# Fitting a minibinder to endoribonuclease YbeY

How can a binder cover oily side chains without stranding the charges beside them? That is the problem on endoribonuclease YbeY from Pseudomonadota, where the site mixes leucines and phenylalanines with acidic residues.

Target sequence: MAVAELEVDILANSQLWRGHEGLLSRALAAAAEVEGKFGTVSLLLGDDASVAELNQQFRGKSGPTNVLSFPPAAGSAEPGFLGDIALAAETIVEQANFQGKRFEIHAAHLVVHGFLHLIGYDHENPADADVMETRERVILASLGIEDPYA

Starting 66-residue binder: KKFILIIEGASEFFSPPMAKMNEIFIKQMGENGATLEEAEEFMEKQARIASKRKGRIPKFKILEIQ

Every structure and binding effect here comes from computation, not experiment. Each variant changes the binder and is compared with the baseline, the best design so far.

## Variant 1: N22F

What does an aromatic ring in helix 1 do?

Prediction: N22F outperforms the starting design in silico and becomes the baseline. Asparagine only grazes L11, on a target strand, whereas phenylalanine packs against it, probably covering the leucine better. Target E53 also switches salt-bridge partners, from binder K20 to K27.

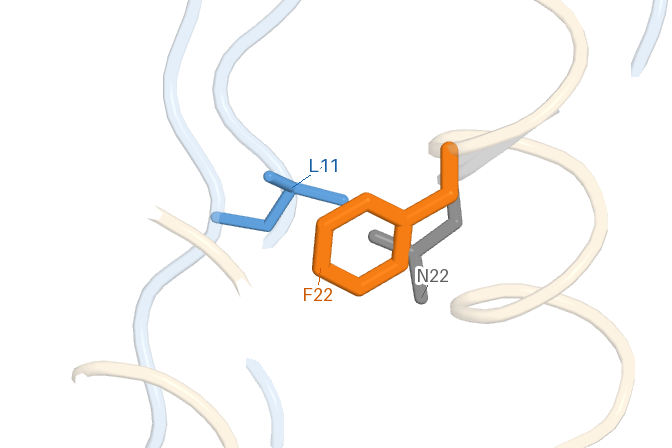
N22F beside target L11, with the old side chain gray, the new one orange and target residues blue. In every panel, a dashed line is a polar contact in that particular model; some don't hold up in repeat predictions, and the text doesn't count them.

## Variant 2: F25M

Can methionine replace a ring in helix 1?

Prediction: F25M is neutral and is not kept. Methionine gives up target G46 but still meets L11, A12 and N13, so a flexible nonpolar chain seems adequate.

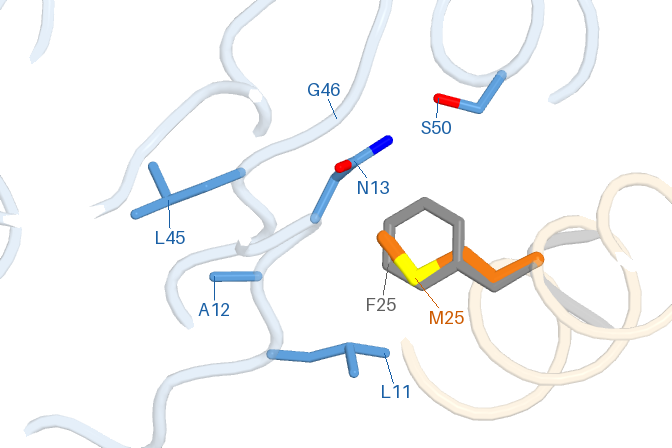
F25M with target L11, A12, N13 and G46.

## Variant 3: Q46M

What if this helix 2 amide becomes nonpolar?

Prediction: Q46M ranks about level, leaving the baseline in place. Both side chains rest against target L11, and their similar reach may matter more than polarity.

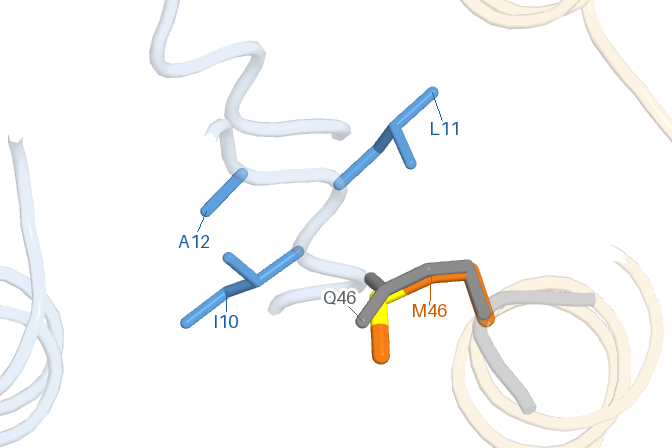
Q46M with target I10, L11 and A12.

## Variant 4: K52R

Does the choice of cation in helix 2 matter?

Prediction: K52R makes no appreciable difference and is set aside. Neither residue holds a steady contact with the target in this comparison.

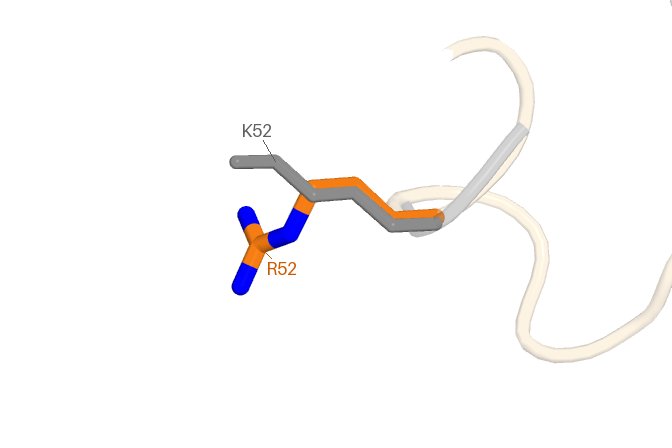
K52R, with no target residue near enough to draw.

## Variant 5: P17I and K27R

How do these helix 1 changes fare together?

Prediction: The pair underperforms in silico and is dropped. Isoleucine keeps proline's contacts with target F58, F70 and D84 and adds L54, while arginine preserves the salt bridge to target E53. Binder M18, however, loses target D9 and S42. Proline's rigidity may help position the helix, but neither change is tested alone.

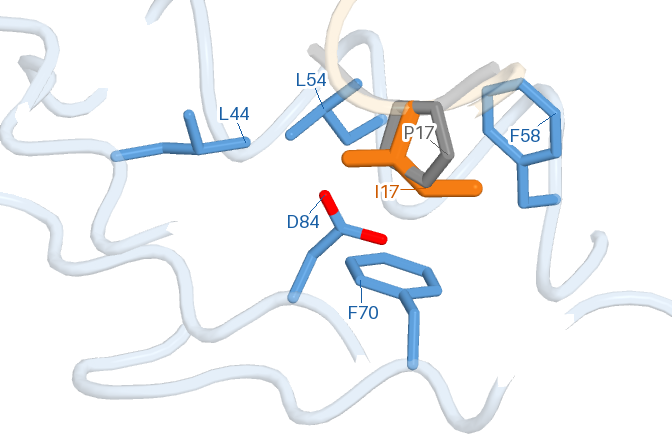
P17I with target L54, F58, F70 and D84.

## Variant 6: I24H

What happens with a polar ring in helix 1?

Prediction: I24H ranks lower and is discarded. Isoleucine lies against S50 and E53 on a target helix. Histidine retains both, reaches A49, and hydrogen-bonds to E53 and the S50 backbone. These gains do not explain the result, though stripping water from a polar ring may be costly.

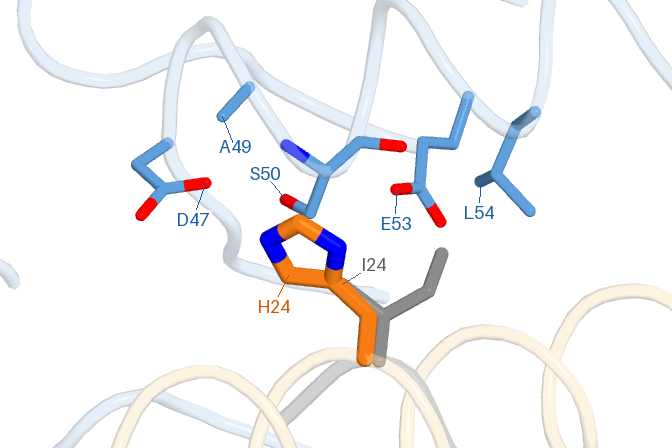
I24H with target A49, S50 and E53.

## Variant 7: Q28N

Does the length of this helix 1 amide matter?

Prediction: Q28N comes out behind, so glutamine stays. Glutamine hydrogen-bonds to D47 in a target loop. Asparagine, one carbon shorter, only brushes it and apparently lacks the reach.

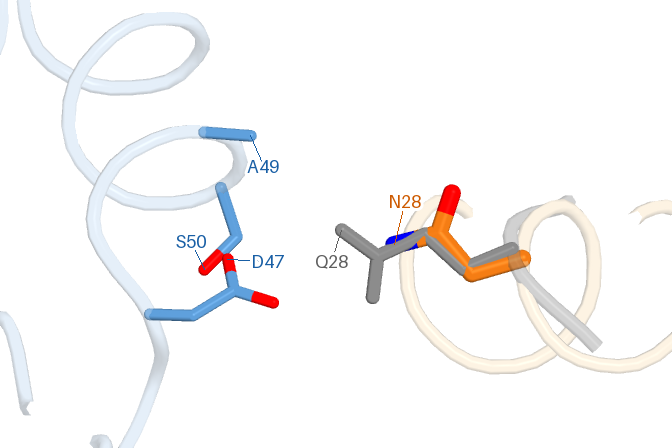
Q28N with target D47, A49 and S50.

## Variant 8: K20D and I24F

What follows from adding an acid and a ring to helix 1?

Prediction: The pair ranks far lower and is rejected. Aspartate loses lysine's hydrogen bond to target Q57 and puts negative charge near target E53, whose salt bridge to binder K27 disappears. Phenylalanine adds target A49 to isoleucine's contacts. Repulsion is a plausible cause, although the ring may contribute.

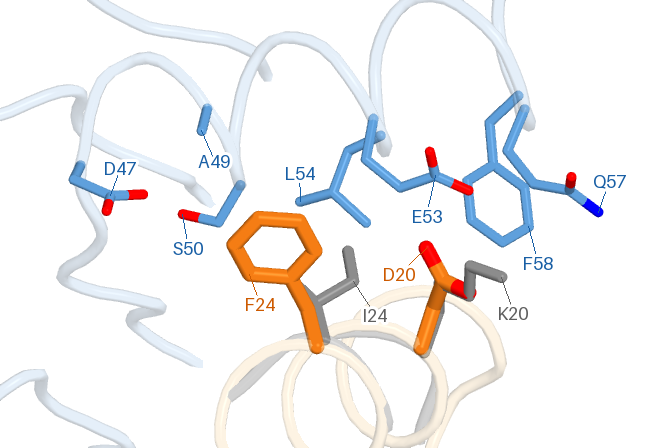
K20D and I24F with target A49, E53, Q57 and F58.

## Variant 9: F25M and A50Y

How does F25M behave alongside a tyrosine in helix 2?

Prediction: The combination is expected to impair binding and is not kept. Alanine scarcely reaches target D9 and I10. Tyrosine packs against both and L11, hydrogen-bonding to the I10 and L11 backbone. Meanwhile, binder position 25 loses target A12 and G46, and binder M21 loses target L54. Since F25M alone is neutral, tyrosine is the likelier culprit, perhaps by displacing helix 1.

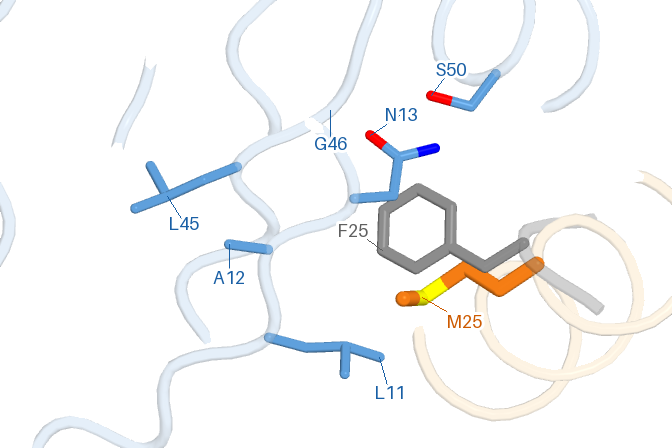
F25M with target L11, A12, N13 and G46.

## Variant 10: M18V and A50M

What if helix 1 loses bulk while helix 2 gains it?

Prediction: This pair comes out ahead and becomes the baseline. The old methionine at 18 packs against target D9, L11, S42 and L44, whereas valine makes only glancing contacts. The new methionine at 50 takes over D9, L11 and S42, and binder K52 gains a salt bridge to target D9. Valine may make room for it, but their contributions cannot be separated.

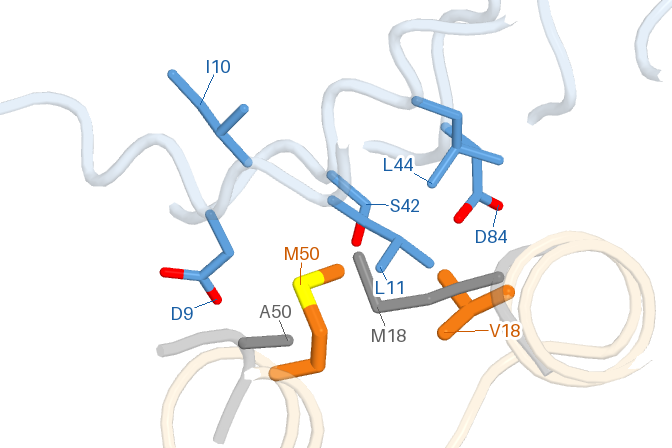
M18V and A50M with target D9, L11, S42 and L44.

## Variant 11: R53Q

What does removing a positive charge from helix 2 do?

Prediction: R53Q is neutral, and the baseline stands. Arginine forms salt bridges with target E7 and D9 and touches T40, while glutamine has no lasting contact. Such bridges may add little because water competes for the charges.

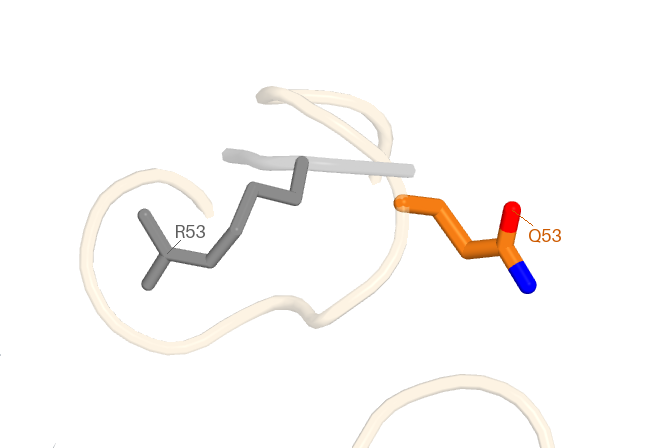
R53Q, with the old binder overlaid on the new pose and no target residue near enough to draw.

## Variant 12: S15V and R53S

How do a loop valine and a helix 2 serine combine?

Prediction: They underperform in silico and are dropped. Valine keeps serine's contact with target F81 but cannot hydrogen-bond to D84. Serine at 53 forfeits arginine's salt bridges. Because R53Q tolerates that loss, suspicion falls on S15V, though it is not isolated.

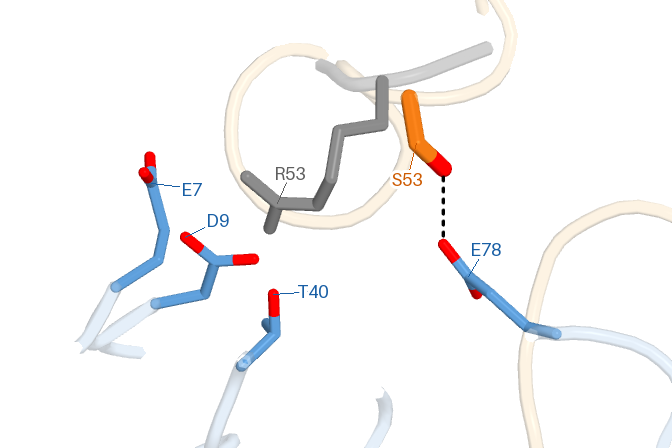
R53S with target E7, D9, T40 and E78.

## Variant 13: V18Y and F22Q

What if helix 1 carries a ring at 18 instead of 22?

Prediction: The variant ranks lower and is discarded. Tyrosine packs against target L11, S42 and L44, which valine only skims, and glutamine still touches L11. Binder M50 loses target D9 and L11. Crowding at 18 and poorer nonpolar cover at 22 could both contribute.

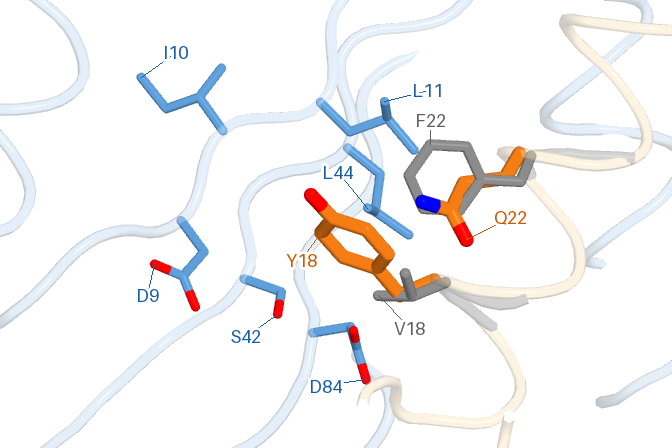
V18Y and F22Q with target L11, S42 and L44.

## Variant 14: V18M and F22N

What if both helix 1 positions revert, leaving only A50M?

Prediction: The reversion falls far behind and is rejected. Methionine at 18 regains target L11 and L44, asparagine hardly reaches L11, and binder M50 again loses target D9 and L11. Any benefit from M50 seems to depend on these neighbors.

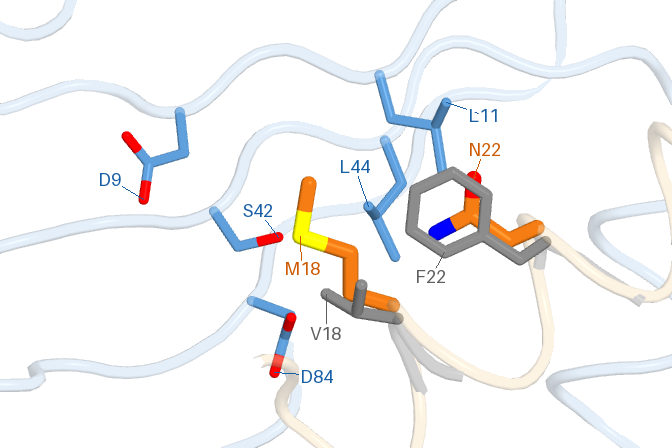
V18M and F22N with target L11, S42 and L44.

## Variant 15: P16Y and V18E

How do tyrosine and glutamate fare early in helix 1?

Prediction: The pair is strongly deleterious in silico and is not kept. Tyrosine retains proline's contact with target F58 and adds A73, but binder P17 loses F58. Unlike valine, glutamate hydrogen-bonds to target S42, yet it also brings like charge close to D84. Repulsion and the loss of proline may share the blame.

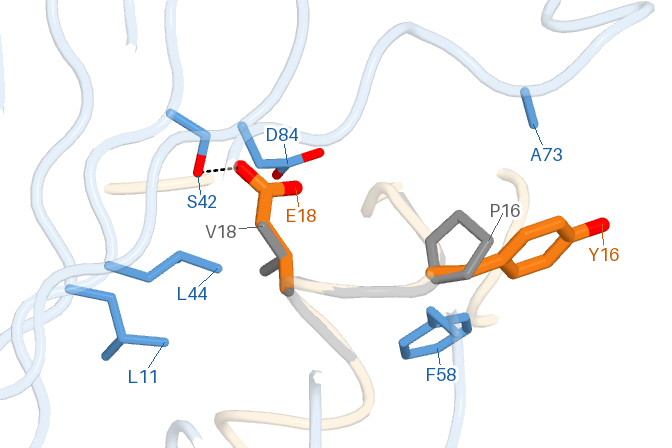
P16Y and V18E with target S42, F58, A73 and D84.

## Variant 16: V18N and I49W

What about an amide in helix 1 with a large ring in helix 2?

Prediction: The pair ranks lower, so the baseline stays. Asparagine presses a polar group against target L44, probably a poorer match than valine. Tryptophan finds no stable contact where isoleucine grazes target D9 and I10. Either change could be responsible.

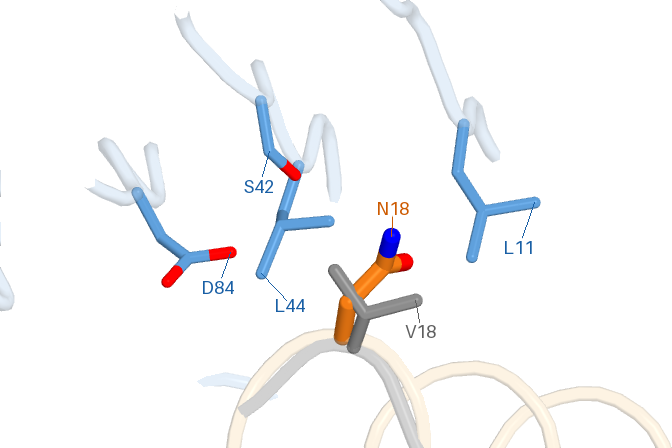
V18N with target L11, S42, L44 and D84.

## What this target wants from a binder

Variant 10 is the best overall, carrying M18V, N22F and A50M. It ranks far higher than the start, with a confidently predicted interface.

Final sequence: KKFILIIEGASEFFSPPVAKMFEIFIKQMGENGATLEEAEEFMEKQARIMSKRKGRIPKFKILEIQ

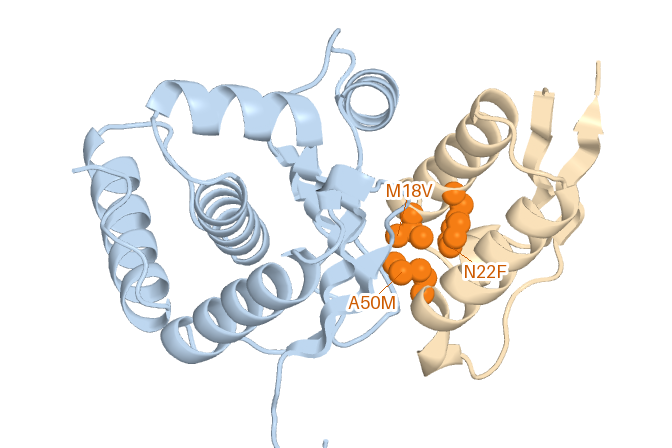
The final complex, with the target pale blue, the binder pale orange and side chains that differ from the start as orange spheres.

The predictions favor nonpolar cover around target L11, supplied by binder M21, F22, either phenylalanine or methionine at 25, and M50 paired with a small V18. Binder P16 and P17 cover target F58, and isoleucine is preferred to histidine at 24.

Around this core, the favored design keeps hydrogen bonds from binder S15, K20 and Q28 to target D84, Q57 and D47, respectively. Binder K27 pairs with target E53, while the salt bridges of binder R53 appear dispensable.

The predictions argue against shortening binder Q28 and, from paired changes only, against acids at 18 or 20 and tyrosine at 18 or 50. Extra contacts alone are no reason to expect tighter binding.